# Substitutions in a minibinder against an IrrE N-terminal-like domain-containing protein

The target is an IrrE N-terminal-like domain-containing protein from Gammaproteobacteria.

Target sequence: MAFLKNKERFSQELDEQAFALSSVDELIDFAKQRQIVTSPLDVSRLTKELGITMRMLPMEGEESGCLKQSKDGSWIMTVNSLHHPHRQRFTIAHELAHYVKHTIHTKEFVDKAFFRDGKINQMESEANRFAAELLMPEDEFKRFVCETSKKVMDIASYFQVSSMAVRIRAKQLGYSGHDI

Starting binder sequence: GLTREDVERFKEDLLEYYRRKGIASERELRHLRRLYAELKEYVSDDDADEAIEAYRDVAREFVYTVKRRRALQ

Co-folded model of the target and the binder:
Amino acid sequence: MAFLKNKERFSQELDEQAFALSSVDELIDFAKQRQIVTSPLDVSRLTKELGITMRMLPMEGEESGCLKQSKDGSWIMTVNSLHHPHRQRFTIAHELAHYVKHTIHTKEFVDKAFFRDGKINQMESEANRFAAELLMPEDEFKRFVCETSKKVMDIASYFQVSSMAVRIRAKQLGYSGHDI
Amino acid sequence: GLTREDVERFKEDLLEYYRRKGIASERELRHLRRLYAELKEYVSDDDADEAIEAYRDVAREFVYTVKRRRALQ
């Protein structure tokens, strides 16, 4: 995976909120504490419980969504209302990856204001990996594939994600071929 | 069976079809090409049938987005 080379920097940059939501497992634990459904994960409810304002608005360009911090410090996530609902779920999870990374790595992010285009591509790849893991936990994914179906569209329907998200996750977990 | 050349032909034929029928603008087609480029990392180059299925799935989801945008305007 292209983003493994930055692994050491992740572990050194925790300096934010009381929950230190630095990993998928910590977000899932937070969701469970708030009695949020986690199979499949209710990412919209999770976003609300994290204090993020979510807006579902038409976005005319190619944008899936965006995450922005207001002047008062509050966070607003905009998701393209024109996208397929399963794509919207992946978008929400993707923007949550940026939220988590921003709140944990605020000092390093400021110190890296000159961040190159190459580093931006790694951040997006890492956000996609995070989103896929959050929406499709390894043990649940493997169980469904083993016990129910290896077909991408069945997996996508079960986890309520896009076909590309399933293929991203399958590759991460070492699956290949026609029937994952 | 199907080959890697068949996969590339499928992708280009579909983009040209969307262009010719006015289903998608050039800007929207550039987005679909970026989605295809991203997807290429996750499909097997050696399994043309599976690759075509994956590109078709992404194209279908893309068309949903385009049609929804136009229906809301």

None of these binders has been made or tested, so all structures and binding effects are predictions.

## Step 1: V43D

The V43D variant is predicted to bind about as strongly as the starting design. The binder's V43, in a loop, only grazes target R167, and aspartate finds no steady partner despite its complementary charge. Elsewhere, binder D57 gains a hydrogen bond to target S163, while binder Y42 and L72 lose some packing. The starting design remains the template, the best design so far, on which the next step builds.

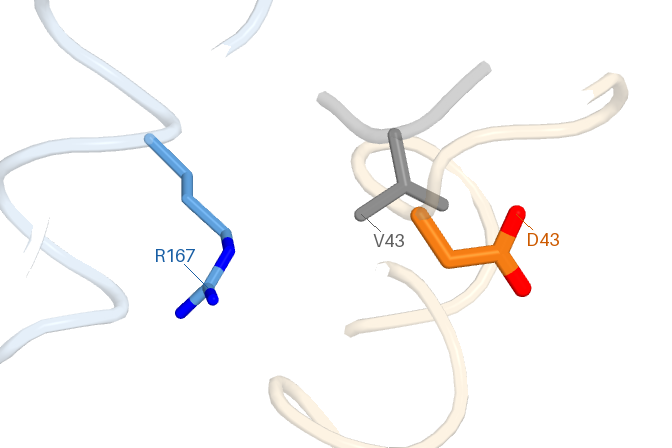
V43D and target R167, with the old side chain in gray, the new one in orange and the target in blue. Dashes in these pictures mark polar contacts in a single prediction; the text goes by what most predictions agree on, which may be fewer bonds.

## Step 2: R30A

The predicted interaction with the target benefits from R30A. Neither arginine nor alanine at this helix 2 position holds a target contact, so the effect appears indirect. The gains lie in helix 3, where binder T65 now rests against target L82 and binder R68 hydrogen bonds to that leucine's backbone. R30A enters the template.

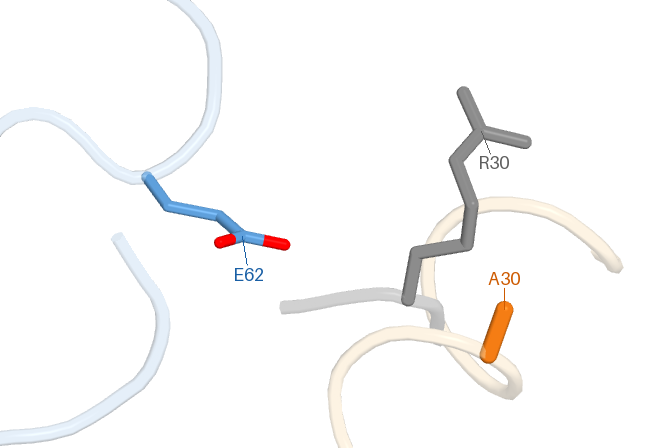
R30A, shown with target E62.

## Step 3: E61K

Following E61K, the complex is predicted to be far less stable. In the template, binder E61 on helix 3 lies against target R87. Lysine would bring a positive charge up to that arginine, making repulsion a plausible cause, but the variant cannot be placed reliably on the target. The template keeps E61.

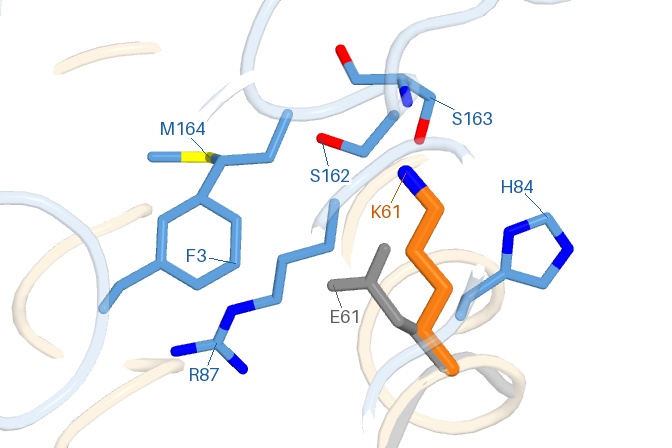
E61K overlaid on the template's pose, with target H84, R87 and S163.

## Step 4: D57E+Y64I

The D57E+Y64I pair greatly decreases the binder's predicted affinity. Both positions are on helix 3: D57 hydrogen bonds to target S163 and forms a salt bridge with target R167, while Y64 lies against target H83 and H84. The variant has no dependable binding pose. A longer acid may misplace the charge, and isoleucine lacks a flat ring to lay against the histidines, but the two effects cannot be separated. Neither substitution is kept.

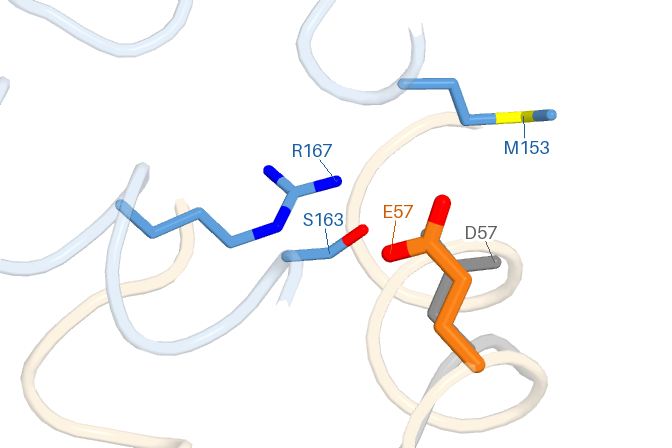
D57E, shown with target M153, S163 and R167.

## Step 5: L2Y

The L2Y variant is expected to bind about as well as the template. This loop position near the binder's N-terminus makes no lasting target contact with either side chain. Binder L72 slips off target L82 at little apparent cost, and the template stays as it is.

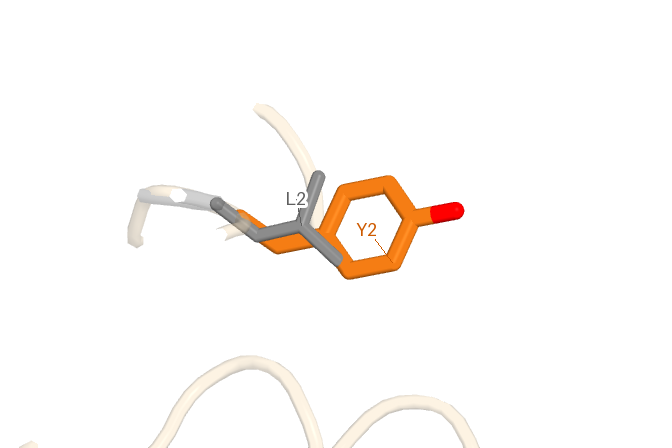
L2Y, with the old binder overlaid on the new pose and no target residue close enough to draw.

## Step 6: R34E+E41H

The modelled interaction suffers with R34E+E41H. Binder R34, on helix 2, forms a salt bridge with target E62, which glutamate loses and might turn into repulsion. At binder loop position 41, histidine preserves the hydrogen bond to target K171, as suits a bond made through the backbone. The contacts with target L82 gained in step 2 also disappear. Either substitution could be responsible, and both are dropped.

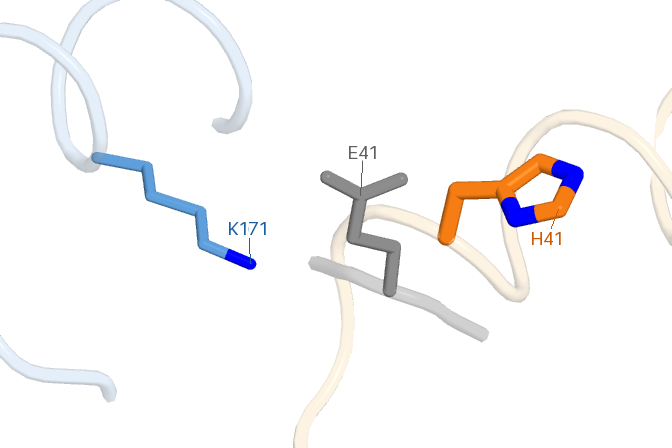
E41H, shown with target K171.

## Step 7: E38P+E61T

After E38P+E61T, the computed complex is much less stable. Binder E38 only brushes target M164, but it sits in helix 2, which proline could distort because it cannot donate a backbone hydrogen bond. Threonine at binder position 61 removes the negative charge beside target R87. No trustworthy pose emerges to distinguish these explanations, and the pair is set aside.

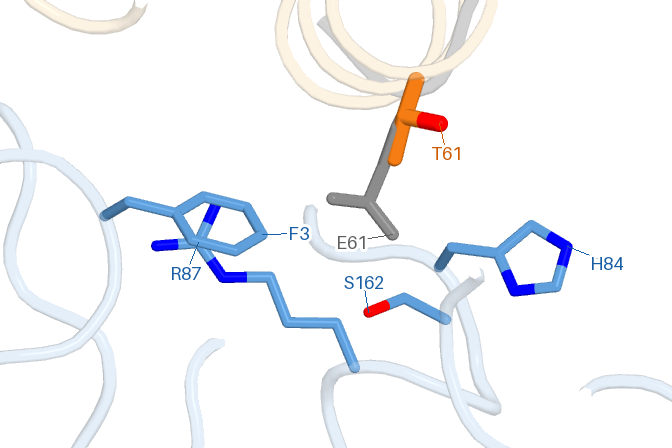
E61T overlaid on the template's pose, with target F3, H84, R87 and S162.

## Step 8: Y17E

Y17E leaves the binder's predicted affinity essentially unaltered. Neither side chain at this helix 1 position engages the target, yet the pose shifts. Binder D57 moves its packing from target S163 to M153, and binder E61 picks up target S162 and the S163 backbone. Meanwhile, binder Y64 and T65 lose packing on target H83 and L82, respectively. These changes seem to cancel, and the template is retained.

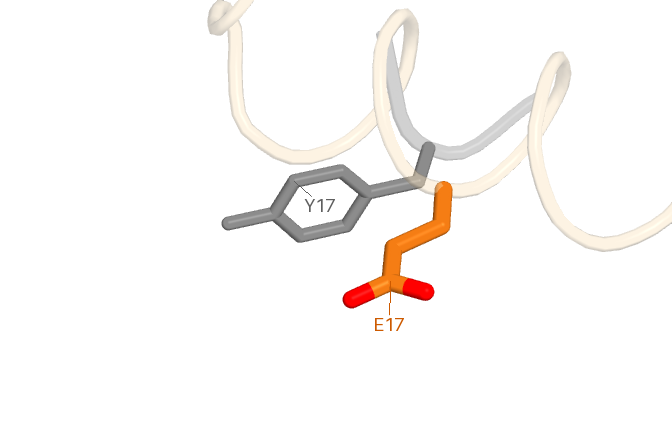
Y17E, with no target residue close enough to draw.

## Step 9: Y42K+A54R

The predicted interaction suffers badly with Y42K+A54R. The binder's loop residue Y42 spreads across target R167, I168 and K171, and its A54, on helix 3, fits against the same arginine. The variant finds no convincing pose. Two new positive charges probably suit this basic patch poorly, though the lost ring or the added bulk at position 54 could also matter. Neither is carried forward.

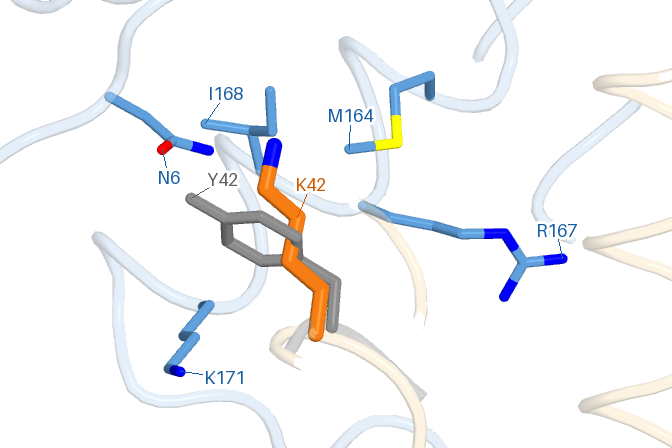
Y42K overlaid on the template's pose, with target R167, I168 and K171.

## Step 10: R69D

Following R69D, the modelled complex is about equally stable. Binder R69, on helix 3, hydrogen bonds to the backbone of target G61 and leans on target L82, whereas the short aspartate scarcely reaches L82. The pose shifts much as in step 8, and binder E50 also loses its salt bridge to target R167. New contacts with target M153, S162 and S163 may compensate. The template keeps R69.

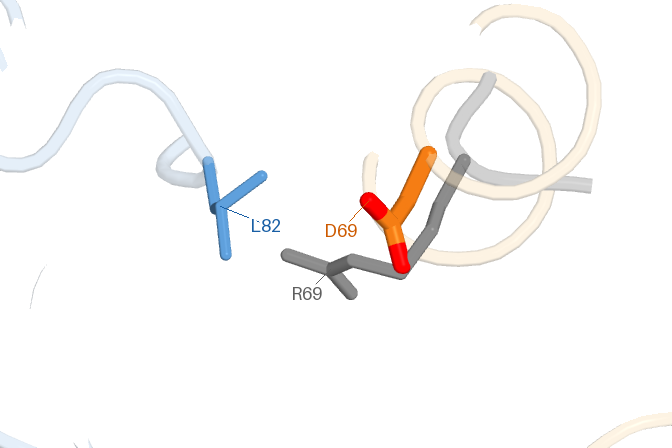
R69D and target L82, with the old binder overlaid on the new pose.

## Step 11: Y17E+E61D

The Y17E+E61D pair greatly increases the binder's predicted affinity. Where binder E61 merely lies against target R87, D61 forms a salt bridge with it. Binder position 17 still has no steady contact, and binder T65 loses its packing on target L82.

Because Y17E alone makes little difference in step 8, E61D is the likely source of the gain, although the two could cooperate. Aspartate is one methylene shorter than glutamate and apparently presents the same charge in a better position. A preference for an acid here also fits the lysine and threonine variants. Both substitutions enter the template.

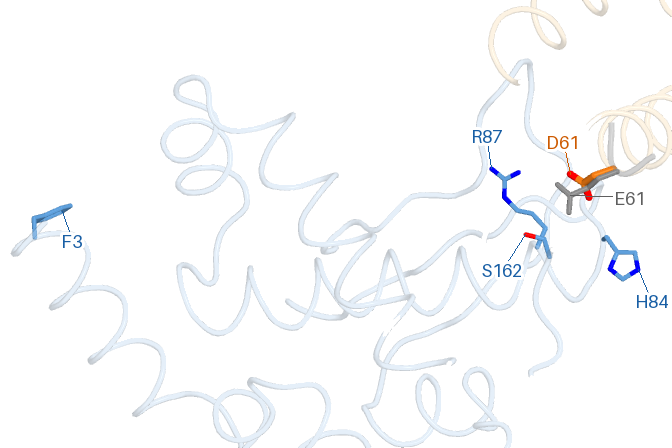
E61D, shown with target F3, H84, R87 and S162.

## Step 12: R34Q+S44D

The R34Q+S44D variant is predicted to bind about as strongly as the new template. Glutamine gives up the salt bridge to target E62, and binder loop position 44 has no steady partner before or after. The bridge therefore looks dispensable, which suggests that step 6 reflects the charge reversal or E41H more than the missing bridge. The template is unchanged.

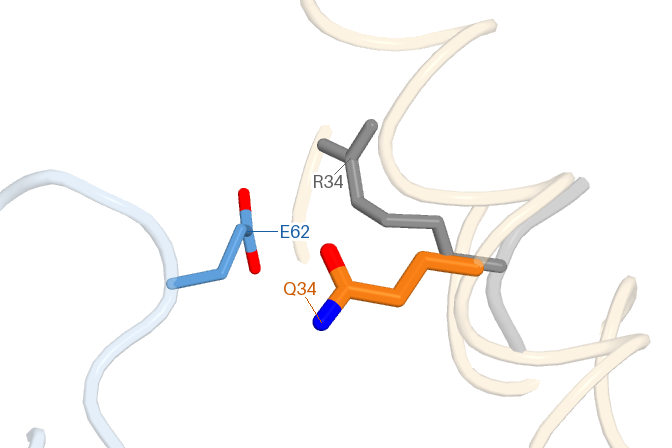
R34Q, shown with target E62.

## Step 13: S44Y+A54E

The computed interaction suffers severely with S44Y+A54E. Locally, both look attractive: binder Y44 reaches target S176, and binder E54 adds a salt bridge to target R167. However, binder Y42 loses its packing on target K171, binder D57 its packing on target S163, and binder R69 its hydrogen bond to target G61. One or both larger side chains may disturb the overall fit, so new contacts must be weighed against those displaced. The pair is discarded.

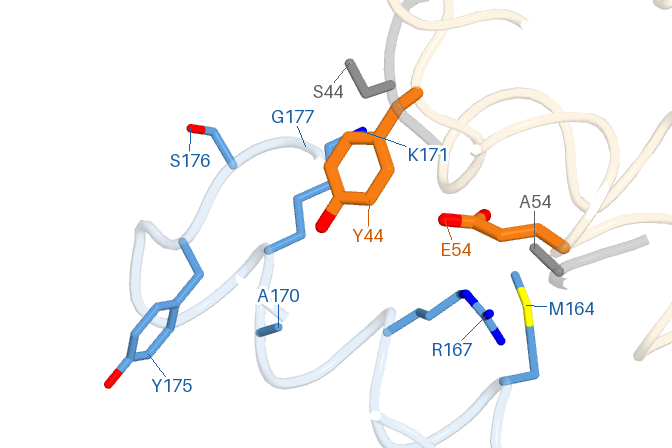
S44Y+A54E, shown with target R167, K171 and S176.

## Step 14: H31K

Following H31K, the complex is predicted to be less stable. Binder H31, on helix 2, rests against target E62. Lysine offers a complementary charge but only skims target G61 and E62, and binder R69 loses its hydrogen bond to the G61 backbone. A ring seems to fit here better than a flexible chain, and H31 stays.

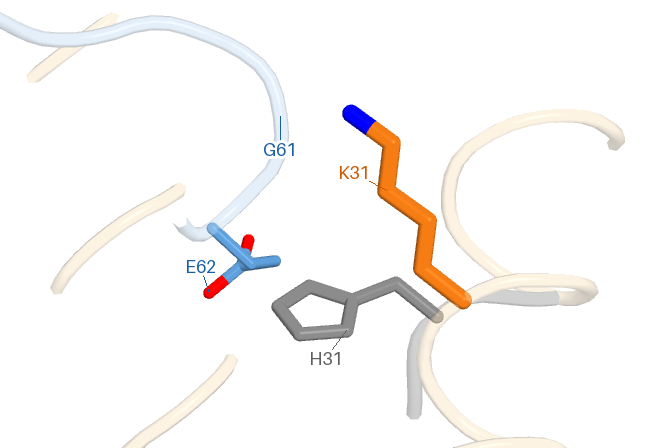
H31K, shown with target G61 and E62.

## Step 15: E50D

E50D increases the binder's predicted affinity. At this helix 3 position, aspartate keeps the salt bridge to target R167 and adds packing against target H178. Binder D57 loses its own bridge to R167, but the closer fit around the shorter acid appears to outweigh that. E50D joins the template.

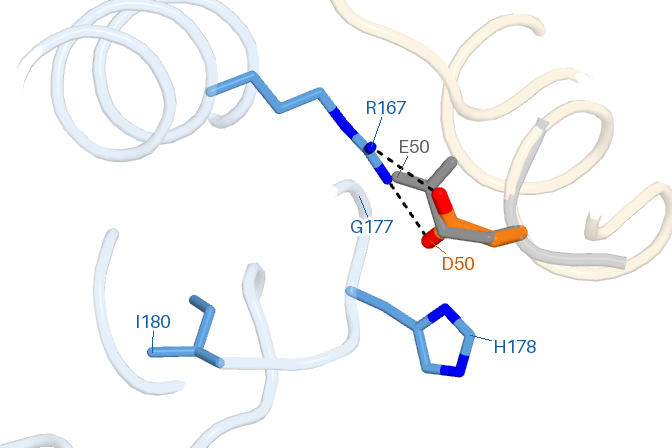
E50D, shown with target R167, G177, H178 and I180.

## Step 16: H31Y+L72I

The H31Y+L72I variant is expected to bind about as strongly as the template. Binder Y31 preserves the packing on target E62 and adds a hydrogen bond to target R87, while binder Y42 gains a backbone hydrogen bond to target R167. At the end of helix 3, binder I72 keeps contact with target P58 but loses target L82. Gains and losses may offset each other, and the pair is not adopted.

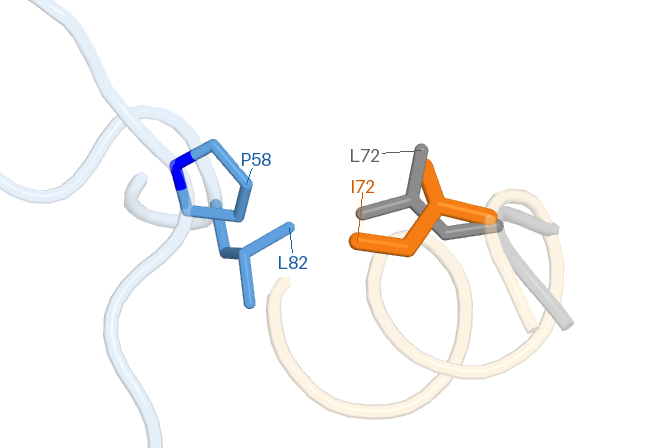
L72I, shown with target P58 and L82.

## Step 17: D47Y

The predicted interaction is largely unaffected by D47Y. Aspartate and tyrosine at this binder loop position both lie against target H178, suggesting a contact tolerant of size and charge. The template keeps D47.

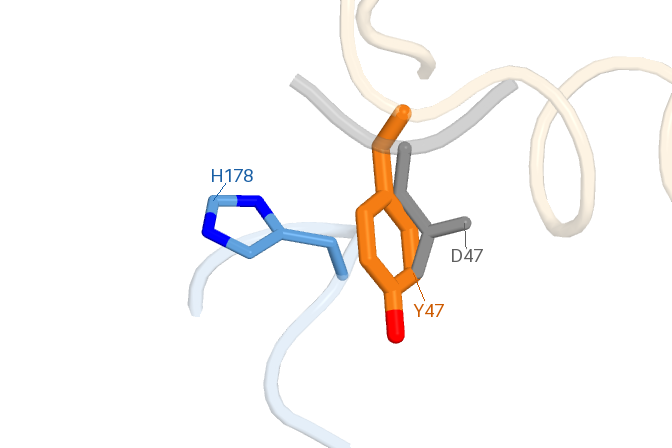
D47Y, shown with target H178.

## The final design: Y17E+R30A+E50D+E61D

The best design overall is the template from step 15, which has a confidently modelled interface and is predicted to bind far better than the start.

Final sequence: GLTREDVERFKEDLLEEYRRKGIASERELAHLRRLYAELKEYVSDDDADDAIEAYRDVARDFVYTVKRRRALQ

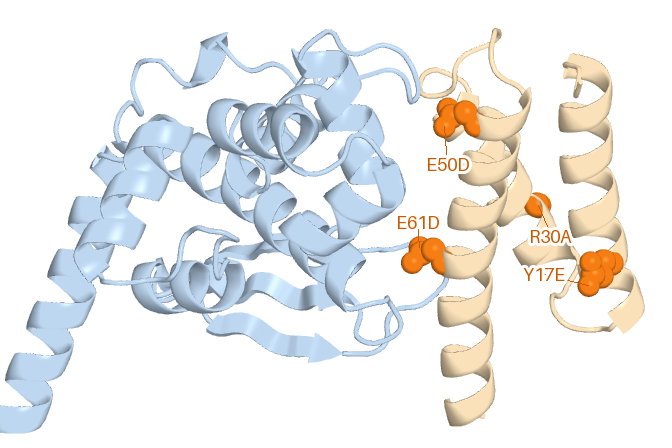
The whole final complex, with the target in pale blue, the binder in pale orange and the side chains of Y17E+R30A+E50D+E61D as orange spheres.

## What this target wants from a binder

The predictions favor short acids along the binder's helix 3: D61 for target R87, D50 for target R167 and H178, and D57 for a hydrogen bond to target S163. They also favor keeping the binder's aromatic Y42 and small A54 against target R167, and its aromatic Y64 against target H83 and H84. The evidence for binder positions 42, 54, 57 and 64 comes only from paired substitutions.

A ring at binder position 31 appears to suit target E62. Binder T65, R68, R69 and L72 gather around target L82, although individual contacts there can be traded. Binder positions 2, 17, 43 and 47 tolerate the substitutions tried.

The predictions argue against lysine at binder positions 31 and 61. Less directly, they discourage positive charges facing target R167 and K171, an acid at binder position 34, proline in helix 2 and bulk at binder position 54. They favor a new salt bridge when the surrounding interface largely keeps its fit.